# Designing an antibody against a winged helix-turn-helix regulator

A threonine in a loop between two helices marks this site on a winged helix-turn-helix transcriptional regulator from the Terrabacteria group. The binder is an antibody Fv. All structures and binding effects described here come from prediction, not measurement.

Target sequence, possibly one domain of the protein: MNDEFFQALASPYRREIIRLLKQKSLNAGEIASHFTISKPSVSRHLEVLRQAELVTVERRGTQLIYSVNLTVLQEMGMELIELVSTKERVSNEP

Starting design: VH: QVQLQESGPGLVKPSQTLSLTCSFSGFSLSTKPFTAGWIRQPSGKGLEWLAHINKLDKKHYNPSLKSRLTISKDTSKNQVSLKITSVTAADTAVYFCAHGLSQDTDRYYWGQGTLVTVSS VL: DIQMTQSTSSLSASVGDRVTITCRASQSIEDDLNWYQQKPGKAVKLLIYYASDLVSGVPSRFSGSGSGTDYTLTISSLQQEDFATYFCQQSFDFTHTFGQGTKLEIK

Binder residues carry H: for the heavy chain or L: for the light chain, and target residues have no prefix. Numbering is sequential along each chain.

The threonine is T36. Initially it lies against H:T35, H:H52 and H:H60, while H:N54 hydrogen-bonds to the nearby backbone of S33 and F35. The light chain covers S11, P12, Y13 and R44, and forms a salt bridge with R14. Each step mutates the current lead, the best design so far, and is compared with it.

## Step 1: H:D106Y/H:Y108L

Statement: H:D106Y/H:Y108L would impair recognition of the target. True?

Result: True, predicted recognition is greatly impaired. The starting design remains the lead.

In CDR-H3, H:D106 hydrogen-bonds to S38 and S41, while H:Y108 only grazes T36. The variant cannot be placed reliably, so its contacts are unknown. A small carboxylate may suit those serines better than a bulky ring, though either mutation could be responsible.

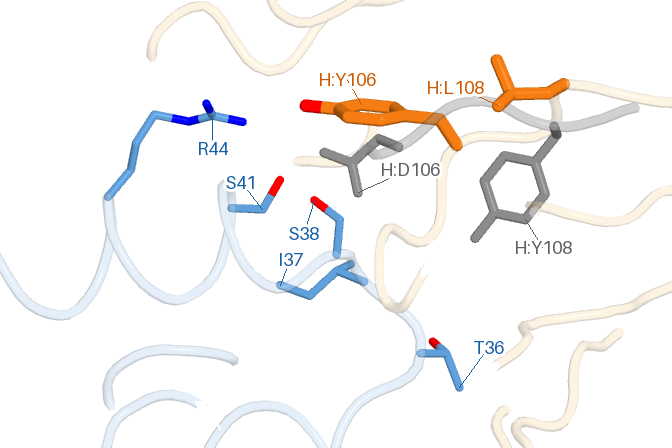
H:D106Y/H:Y108L laid onto the earlier pose near T36, S38 and S41, with old side chains gray, new ones orange and target residues blue. Throughout, dashed lines are the polar contacts of just the one model drawn; the discussion ignores those that don't recur across predictions.

## Step 2: H:H52T/H:L56H/H:H60S

Does binding survive H:H52T/H:L56H/H:H60S intact?

Result: No, it is predicted to weaken, and the lead stays.

In CDR-H2, H:T52 still meets T36 and H:H56 still meets S33. However, H:S60 loses the histidine's hydrogen bond to T36 and hardly reaches it. H:T35 also stops packing against T36, and H:N54 loses its bond to S33. Although H:K58 gains contacts, the shorter side chains probably leave T36 less well enclosed.

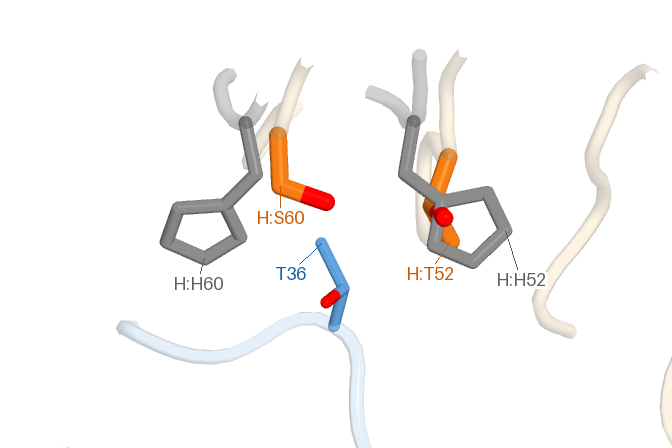
H:H60S/H:H52T beside T36.

## Step 3: H:T35Q/L:D32L

Weaker or stronger: the binder with H:T35Q/L:D32L?

Result: Weaker in the prediction. Neither mutation is kept.

In CDR-H1, H:Q35 rests against T36 but lacks threonine's hydrogen bond to its backbone. In CDR-L1, L:D32 skims H45, and its replacement skims S41 too. New interactions, including a salt bridge from L:D31 to R44, do not rescue the design. The cost may lie in the flexible glutamine or in placing leucine beside polar residues.

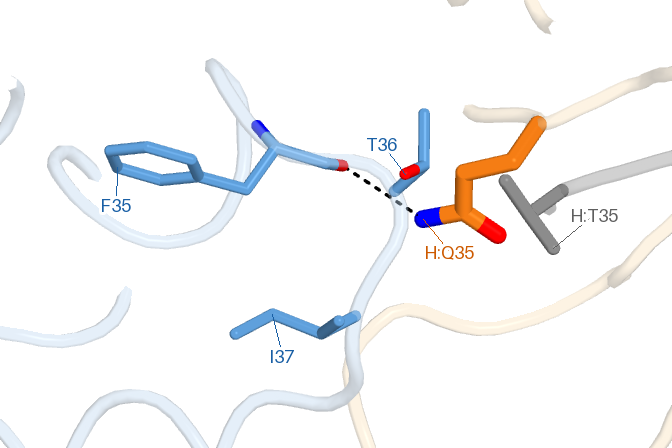
H:T35Q beside F35, T36 and I37.

## Step 4: H:T35Q/H:I53R/H:D106N

Statement: H:T35Q/H:I53R/H:D106N would impair recognition. True?

Result: True, modelled recognition suffers. The lead is unchanged.

This time H:Q35 trades the T36 backbone bond for one to I37 and lies against both residues. H:R53, like the isoleucine before it, scarcely meets T36. H:N106 loses aspartate's bonds to S38 and S41, and H:H60 loses its bond to T36. With step 1, this hints that the serines favor a charged acceptor.

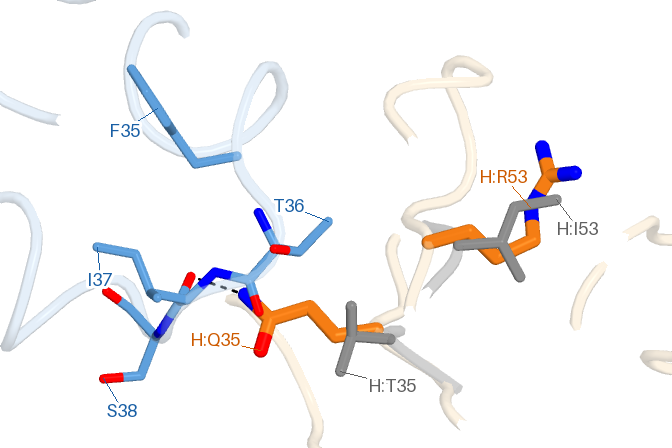
H:T35Q/H:I53R along F35, T36, I37 and S38.

## Step 5: H:T35I/H:K55Y/H:Q103E

Does binding survive H:T35I/H:K55Y/H:Q103E intact?

Result: Yes, and it is predicted to improve. This variant becomes the current lead.

H:I35 gives up the T36 backbone bond but nestles against both T36 and I37. In CDR-H3, H:E103 turns a glancing contact with K39 into a salt bridge. H:Y55 brushes S33, where lysine had no stable contact. Hydrophobic packing and charge pairing plausibly both help, but their shares cannot be separated.

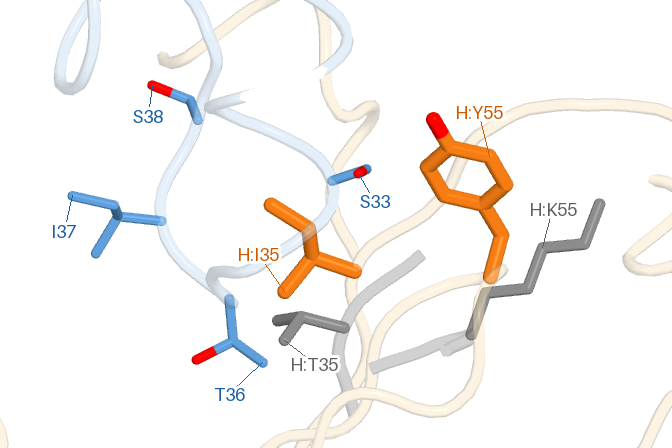
H:T35I/H:K55Y near S33, T36, I37 and S38.

## Step 6: H:K59S/H:E103W

Weaker or stronger: the binder with H:K59S/H:E103W?

Result: Much weaker, as computed. Both mutations are dropped.

H:W103 forfeits the K39 salt bridge for faint contacts with A32, S33 and K39. In CDR-H2, H:S59 loses lysine's slight touch on T36, and neighboring residues loosen from S33 and F35. A large neutral ring seems a poor substitute for an acid facing lysine.

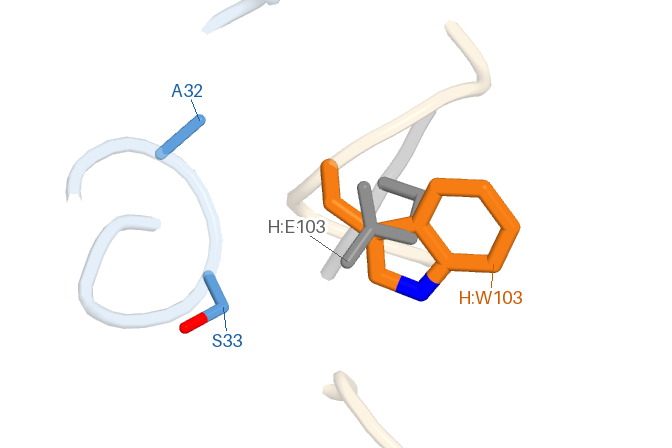
H:E103W near A32 and S33, with the old binder laid onto the new pose.

## Step 7: H:S102T/L:F94I/L:H96E

Statement: H:S102T/L:F94I/L:H96E would impair recognition. True?

Result: True, predicted recognition falls sharply. The lead holds.

The binder adopts a different pose. In CDR-L3, L:F94 had rested on Y13 and L:H96 had hydrogen-bonded to it. Now L:I94 grazes T36, and L:E96 bonds to T36, I37 and S38. In CDR-H3, H:T102 meets G29 and S33 in place of the K39 backbone. The new bonds apparently cannot replace the original hold on Y13 and K39.

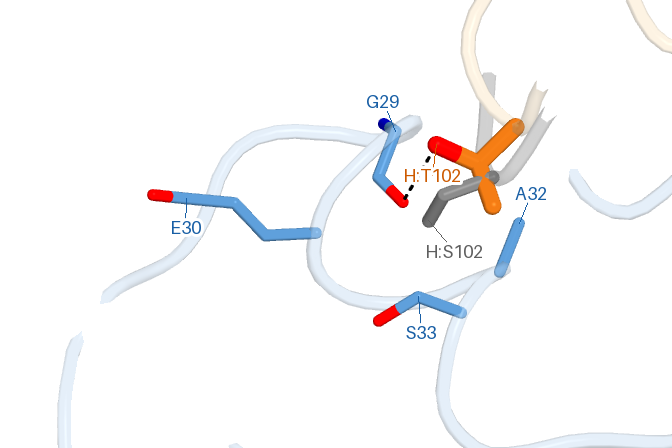
H:S102T near G29, E30, A32 and S33, with the old binder laid onto the new pose.

## Step 8: H:H60D/H:S102Q

Does binding survive H:H60D/H:S102Q intact?

Result: Yes, and modelled binding improves. Both mutations join the current lead.

H:Q102 keeps the main-chain bond to K39, lies against S38 and adds hydrogen bonds to the backbone of A32, F35 and I37. H:D60 preserves histidine's bond to T36 while giving up F35, and H:T105 gains a bond to S38. Glutamine's amide both donates and accepts hydrogen bonds, which likely suits exposed backbone, although the aspartate may also contribute.

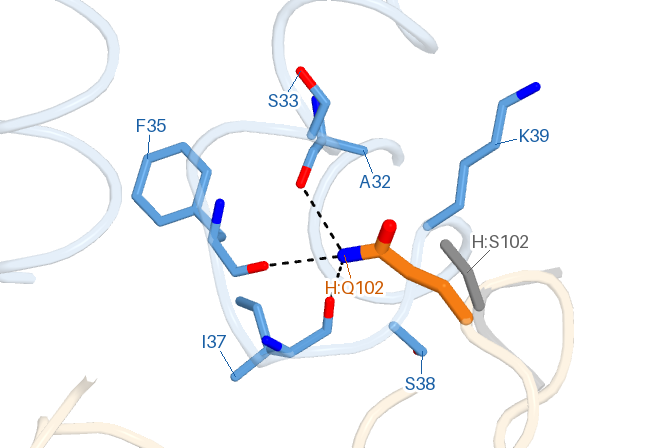
H:S102Q among A32, F35, I37, S38 and K39.

## Step 9: H:D60G/H:D104R/L:Y50K

Weaker or stronger: the binder with H:D60G/H:D104R/L:Y50K?

Result: Weaker, by prediction. The lead stays.

H:G60 has no side chain to bond with T36. In CDR-L2, L:K50 loses tyrosine's packing against R44 and may be repelled by it. H:R104 stays at the fringe of S38, as aspartate did. H:Q102 also loses its bonds to A32 and F35. These losses seem to outweigh a new salt bridge from L:D32 to R44.

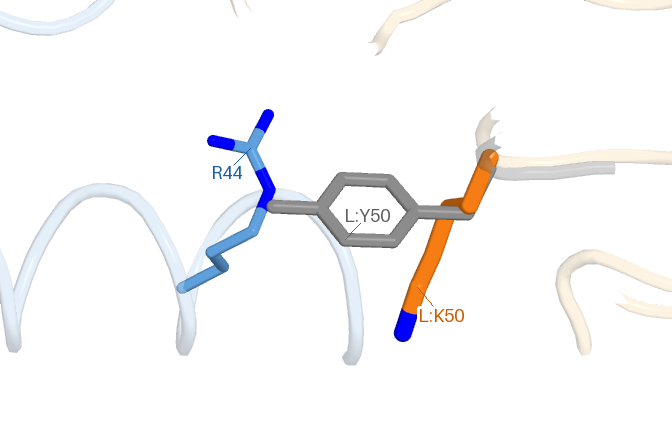
L:Y50K beside R44.

## Step 10: H:H52T/H:N54Y

Statement: H:H52T/H:N54Y would impair recognition. True?

Result: True, and the predicted loss is large. Neither mutation is kept.

H:T52 maintains contact with T36. H:Y54 leans on S33 and T36 but loses asparagine's bonds to the S33 and F35 backbone. Bonds from H:T105 to S38 and L:H96 to Y13 also disappear. Bulk probably cannot stand in for a well-placed amide, though H:H52T may share the cost.

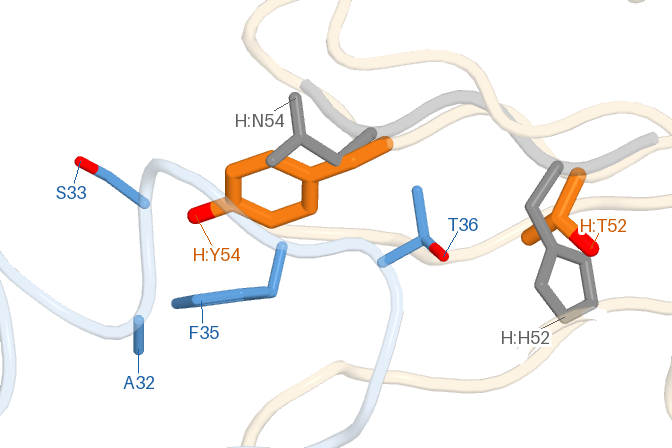
H:N54Y/H:H52T near A32, S33, F35 and T36.

## Step 11: H:L56H/H:D60L/H:E103W

Does binding survive H:L56H/H:D60L/H:E103W intact?

Result: No, it is expected to weaken. The lead is unchanged.

H:H56 sits more snugly on S33, but H:L60 cannot make aspartate's hydrogen bond to T36. H:W103 lies along K39 without a salt bridge. Both target residues appear to prefer polar partners over added hydrophobic surface.

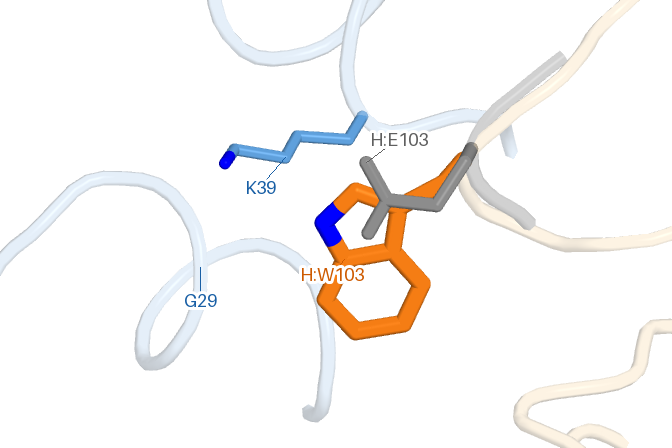
H:E103W near G29 and K39.

## Step 12: L:S91K/L:F94W

Weaker or stronger: the binder with L:S91K/L:F94W?

Result: Neither. Predicted binding is about the same, so the lead stays.

L:W94 covers P12 and Y13 as phenylalanine does, and L:K91, like serine, only brushes Y13. Either aromatic side chain seems to suit this patch of proline and tyrosine rings.

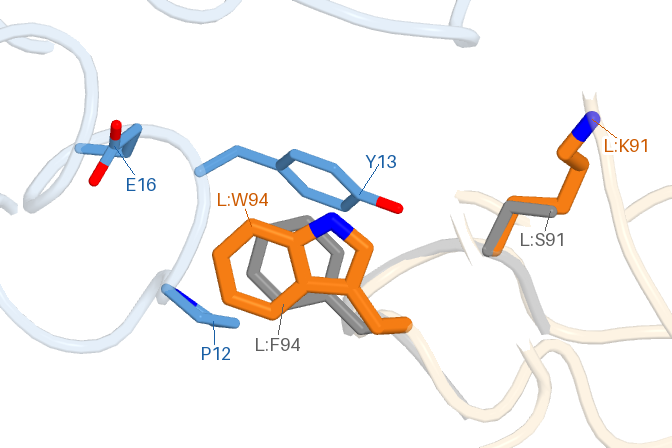
L:F94W/L:S91K near P12, Y13 and E16.

## Step 13: H:L56K/H:Q102N/L:H96W

Statement: H:L56K/H:Q102N/L:H96W would impair recognition. True?

Result: True, computed recognition declines. The variant is set aside.

H:N102 retains the main-chain bond to K39 but loses those to A32, F35 and I37, probably because asparagine is one carbon shorter. L:W96 loses histidine's bond to Y13. Closer contact between H:K56 and S33, and new bonds from the CDR-L3 backbone to Y13, do not appear to compensate.

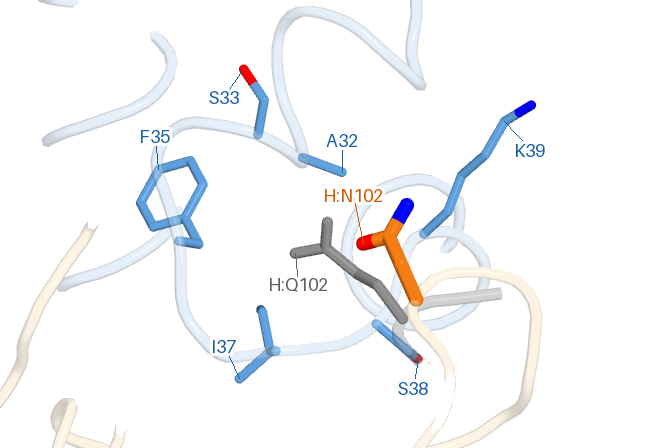
H:Q102N among A32, F35, I37, S38 and K39.

## Step 14: H:D60H/H:Q102N/L:H96W

Does binding survive H:D60H/H:Q102N/L:H96W intact?

Result: No, predicted binding weakens greatly. The lead holds.

H:N102 and L:W96 lose the same bonds as in step 13, and H:T105 releases S38. The restored H:H60 still bonds to T36 and adds contact with F35, so its own contacts do not explain the larger drop. The two variants differ at both H:56 and H:60, leaving the cause open.

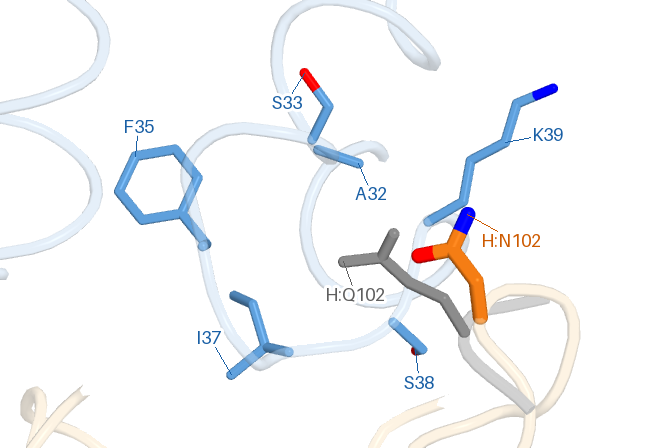
H:Q102N beside A32, S33, F35 and I37 through K39.

## Step 15: H:H52Y/H:L56I

Weaker or stronger: the binder with H:H52Y/H:L56I?

Result: Neither, as modelled binding hardly changes. The mutations are not carried forward.

H:Y52 takes over histidine's packing against T36, and H:I56 meets S33 more fully than leucine. Since both variants containing H:H52T fare worse, a ring may be useful at H:52, though no step isolates it.

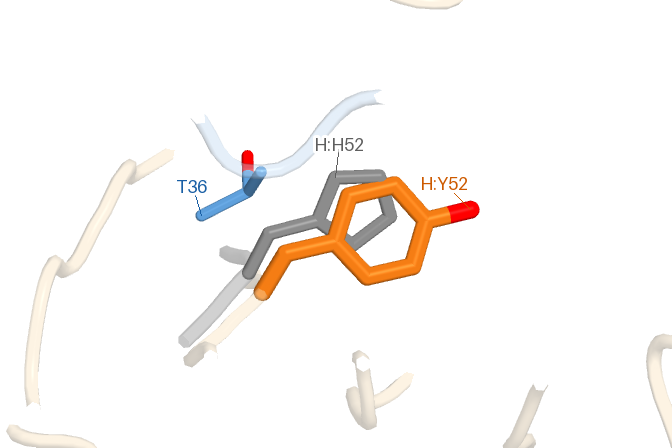
H:H52Y beside T36.

## Step 16: H:D104N/L:D53Q

Statement: H:D104N/L:D53Q would impair recognition. True?

Result: Not true; predicted recognition stays about steady. The lead is retained.

H:N104 keeps a slight contact with S38 and also grazes P40. In CDR-L2, L:Q53 loses a marginal contact with R44. Neither aspartate forms a salt bridge with the target, which may be why their charges are dispensable.

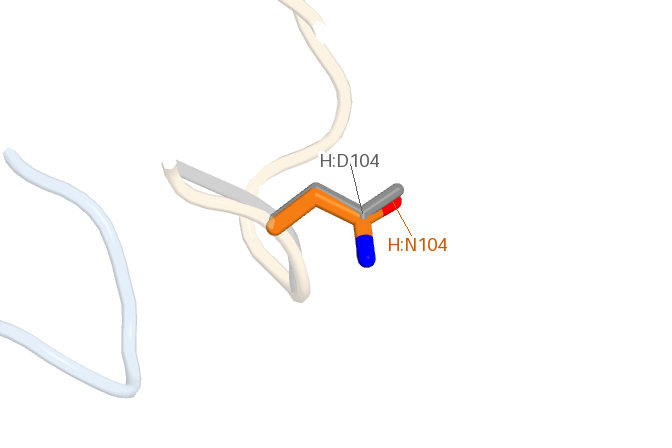
H:D104N, with no target residue close enough to be drawn.

## The final design

The best design overall comes from step 8 and carries H:T35I/H:K55Y/H:H60D/H:S102Q/H:Q103E, with the light chain unchanged. Its predicted binding is far better than the starting design's, and its interface is modelled with confidence.

Final sequence: VH: QVQLQESGPGLVKPSQTLSLTCSFSGFSLSTKPFIAGWIRQPSGKGLEWLAHINYLDKKDYNPSLKSRLTISKDTSKNQVSLKITSVTAADTAVYFCAHGLQEDTDRYYWGQGTLVTVSS VL: DIQMTQSTSSLSASVGDRVTITCRASQSIEDDLNWYQQKPGKAVKLLIYYASDLVSGVPSRFSGSGSGTDYTLTISSLQQEDFATYFCQQSFDFTHTFGQGTKLEIK

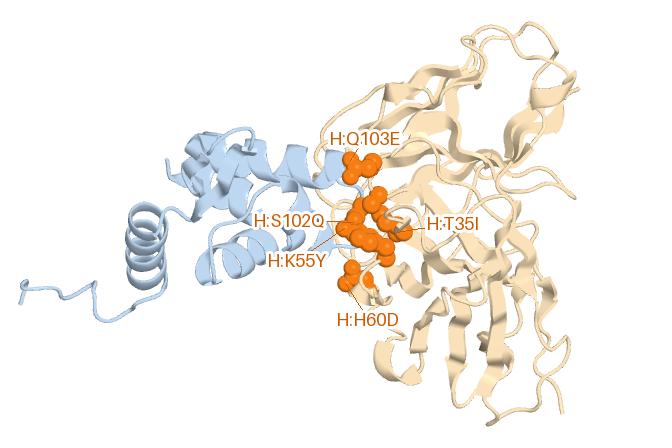
The final complex, with the target pale blue, the binder pale orange and side chains that differ from the start as orange spheres.

## What this target wants

Every step combines mutations, so preferences at single positions are inferences.

Around T36, the predictions favor close packing with well-placed hydrogen bonds: a branched hydrophobic isoleucine at H:35, a histidine or tyrosine ring at H:52, and a bonding partner such as aspartate at H:60, with H:K58 lying alongside. For the exposed backbone they favor amides of suitable reach, asparagine at H:54 and glutamine at H:102. They also favor glutamate at H:103 opposite K39, and keeping the small polar H:T105 and H:D106 near S38.

On the light chain, the favored design has an aromatic at L:94 over P12 and Y13, histidine at L:96 bonded to Y13, and tyrosine at L:50 against R44. L:E30, L:F92 and L:D93 also make contacts but are untested.

The predictions disfavor shrinking the side chains around T36, glutamine at H:35, shortening H:Q102, and putting bulky aromatics in place of the polar groups at H:54, H:103, H:106 or L:96. They leave more freedom at the rim, at H:56, H:104, L:53 and L:91.